User: A leucine ends the target's chain and sits at the edge of an otherwise helical site. The target is NADH dehydrogenase [ubiquinone] 1 alpha subcomplex subunit 8 from Dictyostelium, possibly one domain of it, and the binder is a nanobody.

Target: MESFTRAELVAQRDGVWAVCGEVFEAYEKCRMEKGSDPELCLRESTAVVGCSQKVMREIVKNCQKELNESVKCIEENNMRTIPCEEENKAFNECFDKLVAPKFL

Starting nanobody: QVQLVESGGGLVQAGGSLRLSCAASGLTSDINIVGWFRQAPGKEREFVAAILSGRYTVYADSVKGRFTISRDNSKNTQYLQMNSLKPEDTAVYYCAARQADFGSGGFRAPYWGQGTQVTVSS

This is the structural model for those sequences.
């Protein structure tokens, strides 16, 4: 569950940020104030991992096909997303319909 | 206490427009207005539109292209502009706020307003 390839993480990144933005911003703020030592912002980093995992589980559950098509395209294009606009659009439409509302 | 108050509902003819407002009070830094739901008589409450993390907009398929969600952070207020209204848009419209749970990285149960009635006649 927690083991995603780089392409899988790239494909999911925008959706995870859409849901988890407040948690990511809190972590970024903590890192800016306290530095990069992982022990200093552990609560915030744990929250980032927890939120991201919840979103990615829903993506896999509801949008696996669209995710796989995006991932395949990204892998075929050297981790670039611009050549994959159609695949990414299809994924984002699935995400908006089936995933994002579950986190409201 | 967190309070959400919807306004702007009413009776309108098909093809018309309404603008709903959601005004919030008692918000803390971890509680944000997220969007709008609606409930027609005898049906379950359904998602309409949201702004996630302050900038990501999501619309239900049934309203996409016709409704626009926006916000005014200086007033703790969200708006739902509803154009090209149809009789099937008739419902009580609720705004919602969500509270981030930094302990788990999730969200707690949402806060709801009292609702505002929108009625679209043919």
């Amino acid at each position: 569950m927690e083991s995603f390839t780089r392409a899988e993480l790239v494909a999911q990144r925008d959706g995870v940020w859409a849901v988890c933005g407040e948690v990511f911003e809190a972590y970024e703020k903590c890192r800016m104030e306290k530095g990069s030592d992982p022990e200093l912002c552990l609560r915030e980093s744990t929250a980032v991992v927890g939120c991201s995992q919840k979103v990615m589980r829903e993506i896999v559950k509801n949008c696996q096909k669209e995710l796989n098509e995006s991932v395949k395209c990204i892998e075929e294009n050297n981790m670039r997303t611009i050549p994959c606009e159609e695949e990414n659009k299809a994924f984002n439409e699935c995400f908006d319909k089936l995933v994002a509302p579950k986190f409201l | 206490q967190v309070q959400l108050v919807e306004s702007g509902g009413g009776l309108v003819q098909a093809g018309g427009s309404l603008r709903l407002s959601c005004a919030a009070s008692g918000l803390t830094s971890d509680i944000n207005i997220v969007g709008w739901f609606r409930q027609a008589p005898g049906k379950e409450r359904e998602f309409v539109a949201a702004i996630l993390s302050g900038r990501y907009t999501v619309y239900a398929d049934s309203v996409k292209g016709r409704f626009t969600i926006s916000r005014d952070n200086s007033k703790n207020t969200q708006y739902l502009q509803m154009n090209s209204l149809k009789p099937e848009d008739t419902a009580v419209y609720y705004c919602a706020a969500r509270q981030a749970d930094f302990g788990s990285g999730g969200f707690r149960a949402p806060y709801w307003g009292q609702g505002t009635q929108v009625t679209v006649s043919s």

How should I read the rounds?

Advisor: Every structure and outcome here is a prediction, with no binding measurements behind it. Each round changes the nanobody and is compared with the reference, the best design so far. Numbering is sequential along each chain, not by an antibody scheme.

User: The first round pairs p.Leu52Val with p.Gly105Gln. In CDR2, Leu52 rests against target Ala18 and that terminal Leu104, while Gly105 in CDR3 skims the target helix from Ala47 to Lys54. What happens?

Advisor: Predicted binding is greatly reduced, and no reliable pose emerges. Valine may reach too little or glutamine may crowd the helix, but the two cannot be separated.

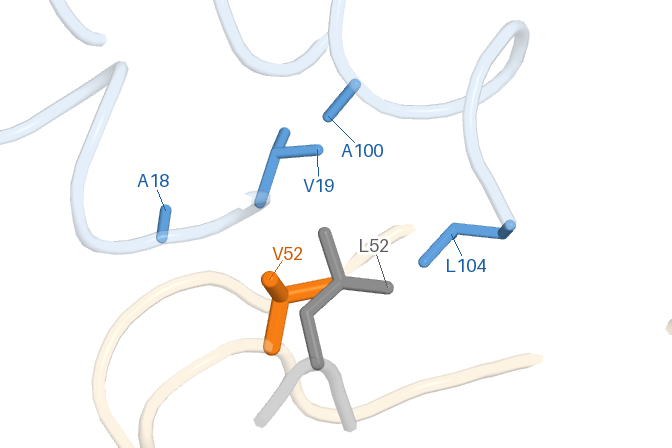
p.Leu52Val near target Ala18 and Leu104, with the old side chain gray, the new one orange and target residues blue. Dashes in these pictures mark polar contacts in a single prediction; the text counts only contacts that most of the models share.

User: Next come p.Tyr56Ile, p.Phe102Leu and p.Ser104Gly. Tyr56 touches target Ala18, Phe95 and Asp96, hydrogen-bonding to the aspartate. Phe102 meets target Val23, Ala26 and Arg43, and Ser104's backbone bonds to target Lys54.

Advisor: Together they are predicted to diminish binding sharply. Gly104 keeps the backbone bond, but Ile56 reaches only Ala18 and Leu102 only Ala26. Lost aromatic surface and the missing hydroxyl are plausible causes.

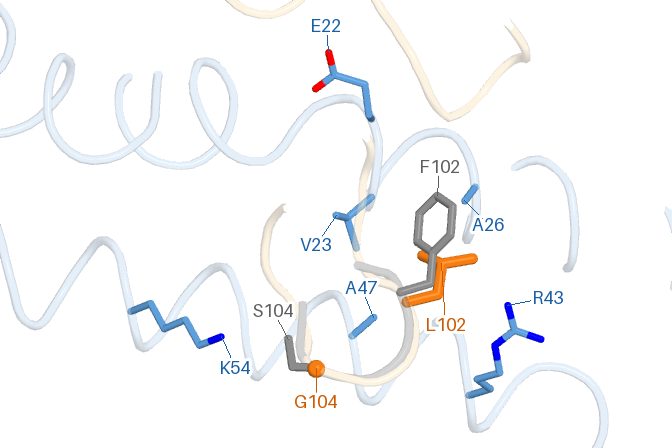
p.Phe102Leu and p.Ser104Gly with target Val23, Ala26, Arg43 and Lys54.

User: What about p.Val58Leu alone? This CDR2 valine lies against target Asp96 and Ala100.

Advisor: Predicted binding is improved, and this becomes the reference. Leucine keeps those neighbours and also reaches target Leu104, probably burying more nonpolar surface.

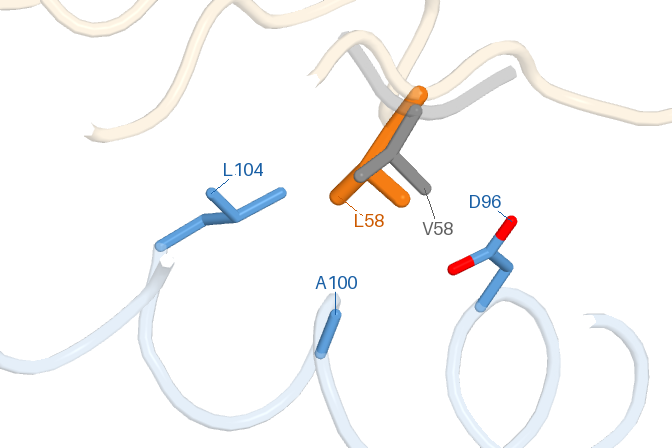
p.Val58Leu with target Asp96, Ala100 and Leu104.

User: And p.Ser104Gly with p.Phe107Leu? Ser104 has its backbone bond to target Lys54, and Phe107 in CDR3 contacts target Val19, Cys51 and Phe103.

Advisor: Predicted binding is much reduced. The Lys54 bond survives, but Leu107 only grazes Phe103. A smaller side chain on a more flexible loop may leave this hydrophobic patch poorly covered.

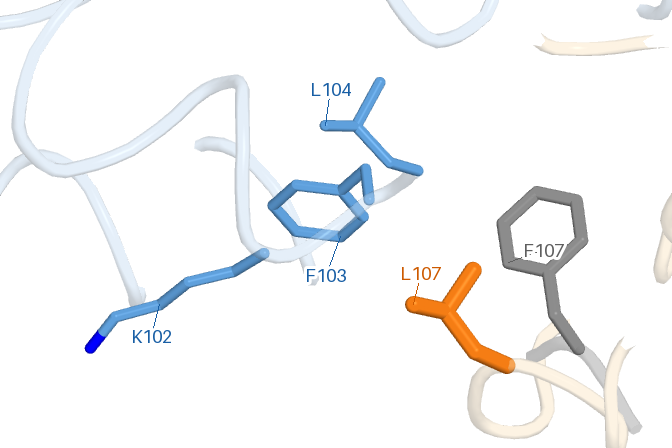
p.Phe107Leu near target Lys102, Phe103 and Leu104, with the old binder laid onto the new pose.

User: Now p.Asn32Trp, p.Leu52Phe and p.Leu58Gln. Asn32 in CDR1 hydrogen-bonds to target Glu22. Both leucines touch target Leu104, with Leu52 also against Ala18 and Leu58 against Asp96 and Ala100.

Advisor: The trio is predicted to diminish binding severely, leaving no dependable pose. Extra bulk or a polar amide in a nonpolar spot could be responsible.

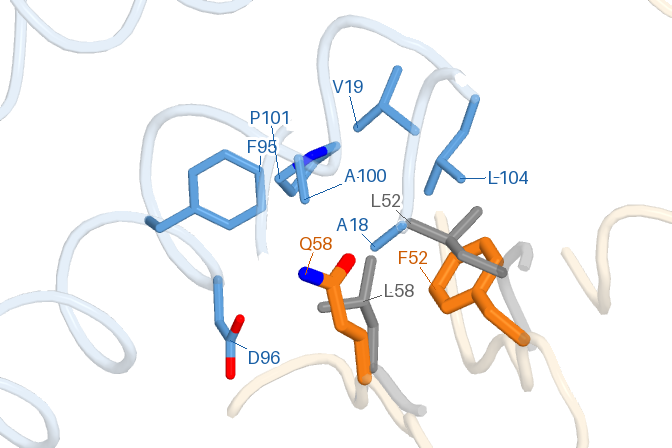
p.Leu52Phe and p.Leu58Gln near target Ala18, Asp96, Ala100 and Leu104, with the variant laid onto the earlier design's pose.

User: How does p.Leu52Tyr fare by itself, replacing the leucine between target Ala18 and Leu104?

Advisor: Predicted binding is strongly reduced. Tyrosine keeps both contacts and bonds to the backbone of target Ala100. However, the binder's Ala50 loses Leu104, Tyr56 loses target Phe95, and Ser53 loses a backbone bond to Ala18. In these surroundings the ring seems to unsettle its CDR2 neighbours.

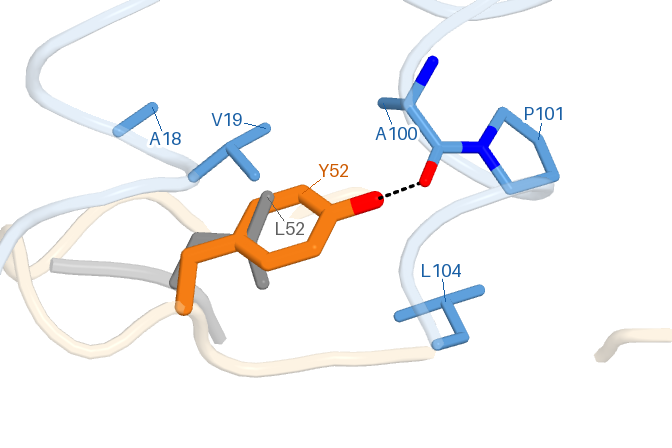
p.Leu52Tyr with target Ala18, Ala100 and Leu104.

User: Then p.Arg98His and p.Ser104His, both in CDR3. Arg98 forms a salt bridge with target Glu22 and bonds to the backbones of Val19 and Phe103. Ser104 holds target Lys54 through its backbone.

Advisor: The pair is predicted to diminish binding greatly. His104 retains the backbone bond, whereas His98 merely brushes Phe103. Shorter and mostly neutral, histidine probably cannot supply arginine's reach and charge.

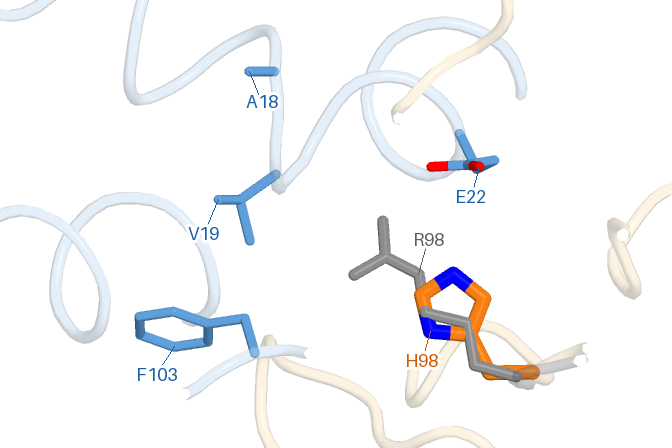
p.Arg98His with target Val19, Glu22 and Phe103.

User: What of p.Ile31Asn, p.Leu52Tyr and p.Leu58Val? Ile31 in CDR1 has no stable contact. Leu52 touches target Ala18 and Leu104, and Leu58 touches target Asp96, Ala100 and Leu104.

Advisor: Predicted binding is improved, and all three carry forward, restoring the original Val58. Asn31 meets target Gly21 and bonds to Glu25 and the Glu22 backbone, and the binder's Ser29 also engages those glutamates. Tyr52 lies against Ala18, Val19 and Ala100, again bonding to the Ala100 backbone, while Val58 keeps only Asp96.

Since Tyr52 alone fared poorly, context matters. Valine may make room for the ring, or the new CDR1 contacts may outweigh its cost.

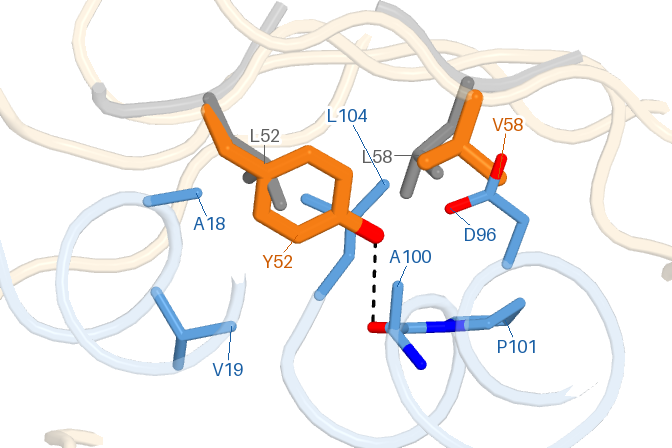
p.Leu52Tyr and p.Leu58Val with target Ala18, Val19, Asp96 and Ala100.

User: Next are p.Asn32Ala and p.Tyr52Trp. Asn32 now only skims target Glu22, and Tyr52 has the contacts you just described.

Advisor: Here predicted binding is heavily reduced. Ala32 still skims Glu22. Trp52 adds target Leu104 but loses the Ala100 hydrogen bond, and the binder's Ile33 leaves target Val19 and Phe103. Tryptophan may be too bulky, though it is not tested alone.

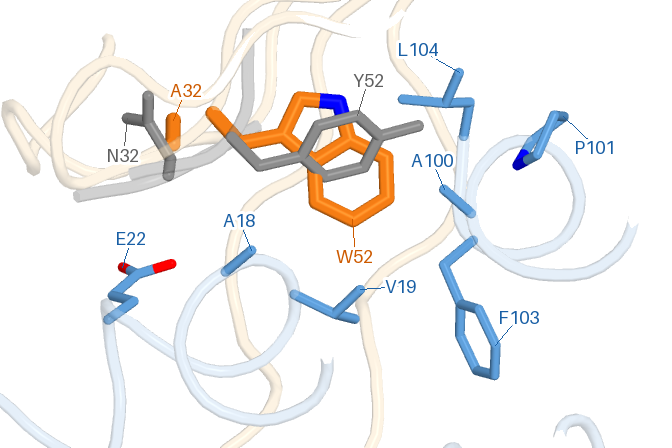
p.Tyr52Trp and p.Asn32Ala with target Ala18, Glu22, Ala100 and Leu104.

User: And p.Ile33Leu, p.Val34Met and p.Gly105Leu? In CDR1, Ile33 contacts target Val19, Phe103 and Leu104, and Val34 grazes Leu104. Gly105 shares a backbone bond with target Cys51.

Advisor: Predicted binding is reduced. Leu33 keeps only Val19, and Met34 adds nothing. Leu105 trades Cys51 for contact with target Thr46 and a backbone bond to Lys54. Weaker coverage of the target's chain end may contribute.

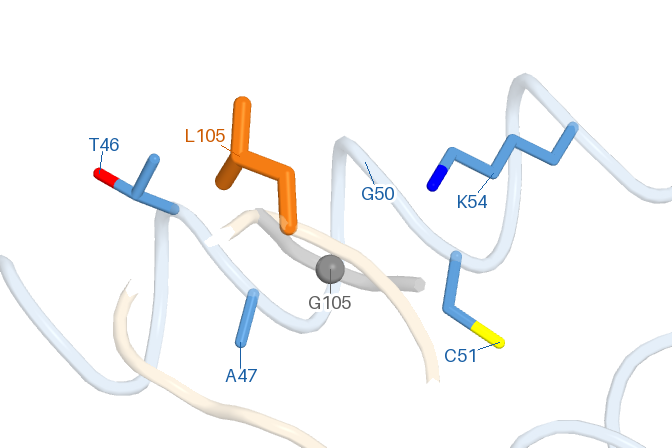
p.Gly105Leu with target Thr46, Cys51 and Lys54.

User: How about p.Phe102Leu with p.Ser104Met? Phe102 now covers target Val23, Ala26 and Ala47, and Ser104's backbone still bonds to target Lys54.

Advisor: Predicted binding is essentially unchanged, so the reference stays. Leu102 retains only Val23, while Met104 keeps the bond and gains target Thr46, perhaps offsetting the loss. The Lys54 bond survives each substitution at 104, as suits a backbone interaction.

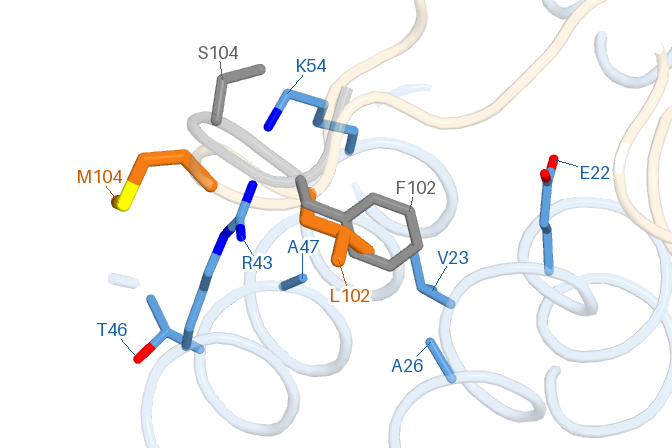
p.Phe102Leu and p.Ser104Met with target Val23, Ala26, Thr46 and Lys54.

User: Now p.Asp30Thr, p.Asn31Asp and p.Gly105Ser. Asp30 has no lasting contact, Asn31 engages target Gly21, Glu22 and Glu25, and Gly105 bonds to the backbone of target Cys51.

Advisor: These are predicted to diminish binding substantially. Ser105 bonds to target Lys54 instead, and Thr30 brushes Glu22 and Ala26. Asp31 loses its contacts, and the binder's Ser29 also lets go. Repulsion between the new aspartate and the glutamates is a likely contributor.

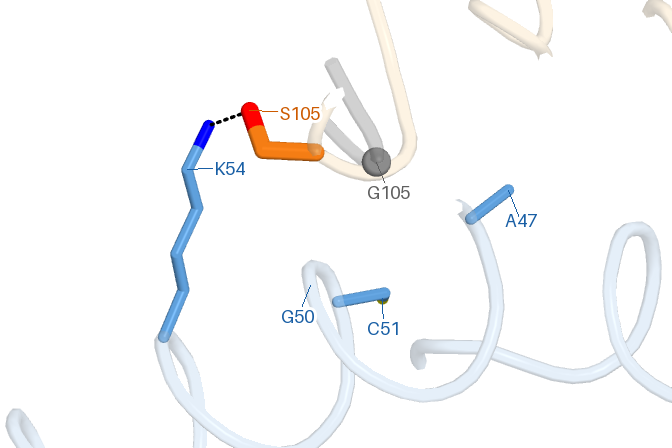
p.Gly105Ser with target Ala47, Gly50, Cys51 and Lys54.

User: What do p.Gly35Val and p.Gly106Ala do? Gly35 in CDR1 lightly touches target Leu104, and Gly106 in CDR3 lightly touches target Lys54.

Advisor: Predicted binding is greatly reduced, and the pose moves. Ala106 still only grazes Lys54. Val35 presses against Leu104, which loses the binder's Ile33 and Phe37. The added side chain may occupy space that the terminal leucine needs.

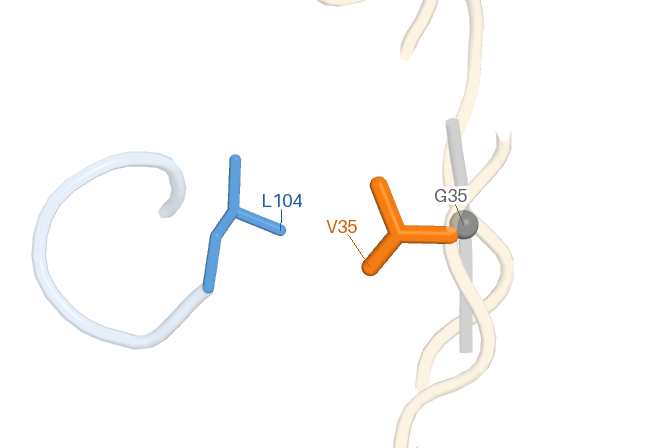
p.Gly35Val with target Leu104.

User: And p.Gln99Ile, at a CDR3 position that just brushes target Glu22?

Advisor: It is predicted to diminish binding. Isoleucine brushes Glu22 too, so the contacts do not explain the difference.

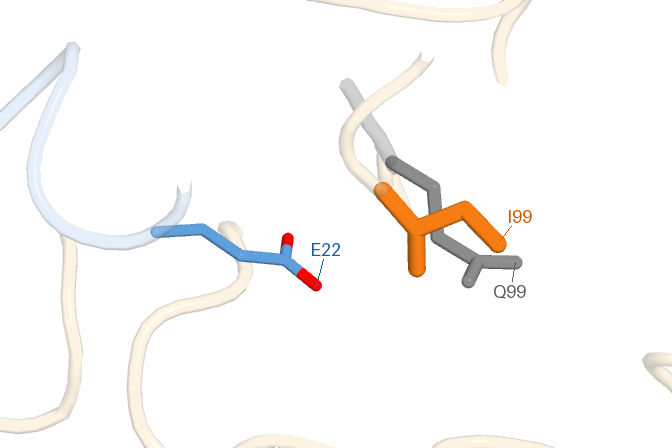
p.Gln99Ile with target Glu22.

User: Next, p.Gly35Met and p.Ser53His. Gly35 grazes target Leu104. Ser53 in CDR2 touches target Ala18 and bonds to the backbones of Trp17, Ala18 and Gly21.

Advisor: Predicted binding is severely reduced, with no trustworthy pose. Crowding at 35 would fit the valine result, but histidine's share is unknown.

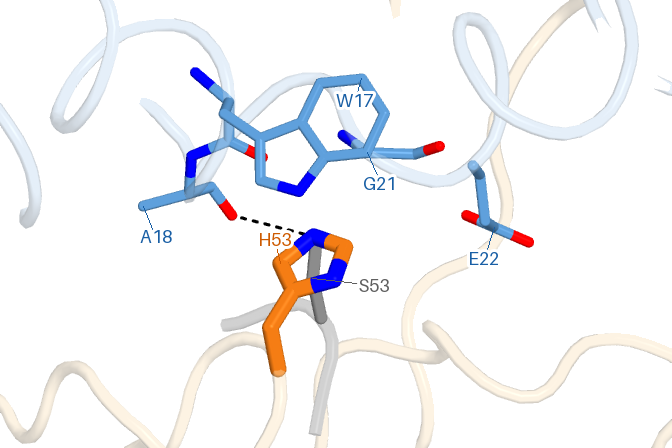
p.Ser53His with target Trp17, Ala18, Gly21 and Glu22.

User: What about p.Ser53Tyr with p.Phe107Leu? Ser53 has those same backbone bonds, and Phe107 contacts target Val19, Cys51 and Phe103.

Advisor: This combination is predicted to boost binding and becomes the reference. Tyr53 spreads over target Trp17, Ala18, Gly21, Glu22 and Glu25, bonding to Glu25 and the Ala18 backbone. Leu107 keeps Cys51 and Phe103. Gly21 has no side chain, which probably lets a ring lie flat on the helix, although neither change is isolated.

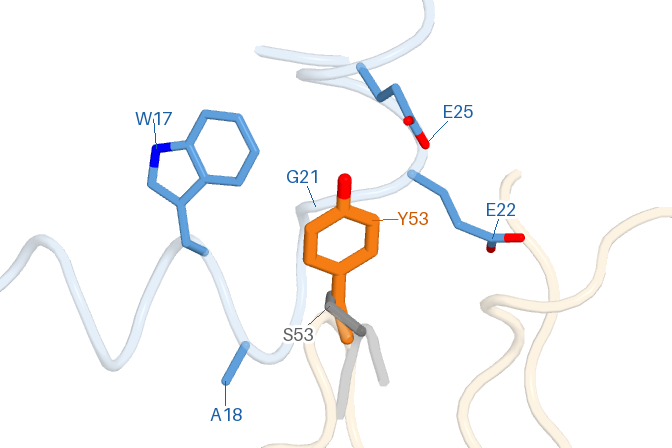
p.Ser53Tyr with target Trp17, Ala18, Gly21, Glu22 and Glu25.

User: And p.Ile33Asn, p.Tyr52Leu and p.Phe102Arg? Ile33 touches target Val19 and Leu104. Tyr52 meets target Ala18 and Ala100, bonding to the latter's backbone. Phe102 spans target Val23, Ala26, Arg43, Glu44 and Ala47.

Advisor: Predicted binding is sharply reduced. Asn33 swaps nonpolar contacts for bonds to the backbones of target Val19 and Phe103, Leu52 keeps only Ala18, and Arg102 sits against target Arg43. Lost packing and like-charge repulsion may both count.

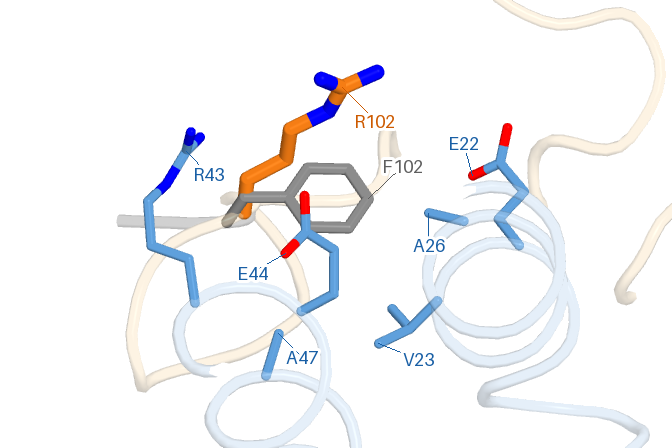
p.Phe102Arg with target Val23, Ala26, Arg43, Glu44 and Ala47.

User: Which design is best overall?

Advisor: The one carrying p.Ile31Asn, p.Leu52Tyr, p.Ser53Tyr and p.Phe107Leu. Its predicted binding is greatly improved over the start, and its interface is modelled with confidence.

Final nanobody: QVQLVESGGGLVQAGGSLRLSCAASGLTSDNNIVGWFRQAPGKEREFVAAIYYGRYTVYADSVKGRFTISRDNSKNTQYLQMNSLKPEDTAVYYCAARQADFGSGGLRAPYWGQGTQVTVSS

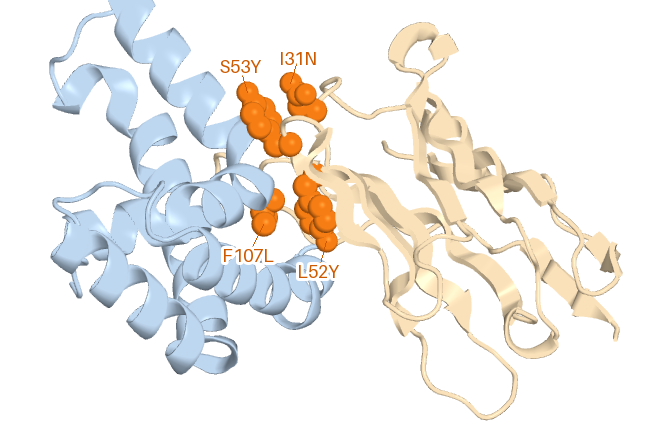
The whole final complex, with the target pale blue, the binder pale orange and side chains that differ from the start as orange spheres.

User: So what does this target want from a binder?

Advisor: The predictions favor a nonpolar cradle for target Leu104, built from the binder's Ile33, Phe37, Phe47, Ala50 and Ala96, with Gly35 leaving room.

In CDR2 they favor tyrosines, combining broad packing with hydrogen bonds: Tyr53 along the target helix from Trp17 to Glu25, Tyr56 at target Phe95 and Asp96, and Tyr52 at target Ala100. Tyr52 features in an improvement only alongside Asn31 and Val58. Neutral polar residues in CDR1 suit the target's glutamates, and framework Asp61 pairs with target Lys97.

In CDR3, the best design keeps Arg98 beside target Phe103, hydrophobic side chains at 102 and 107, and Gly105, whose backbone bonds to target Lys54.

The predictions argue against bulk at 35, negative charge near target Glu22 and Glu25, and positive charge beside target Arg43, though each of these inferences comes from rounds with several changes.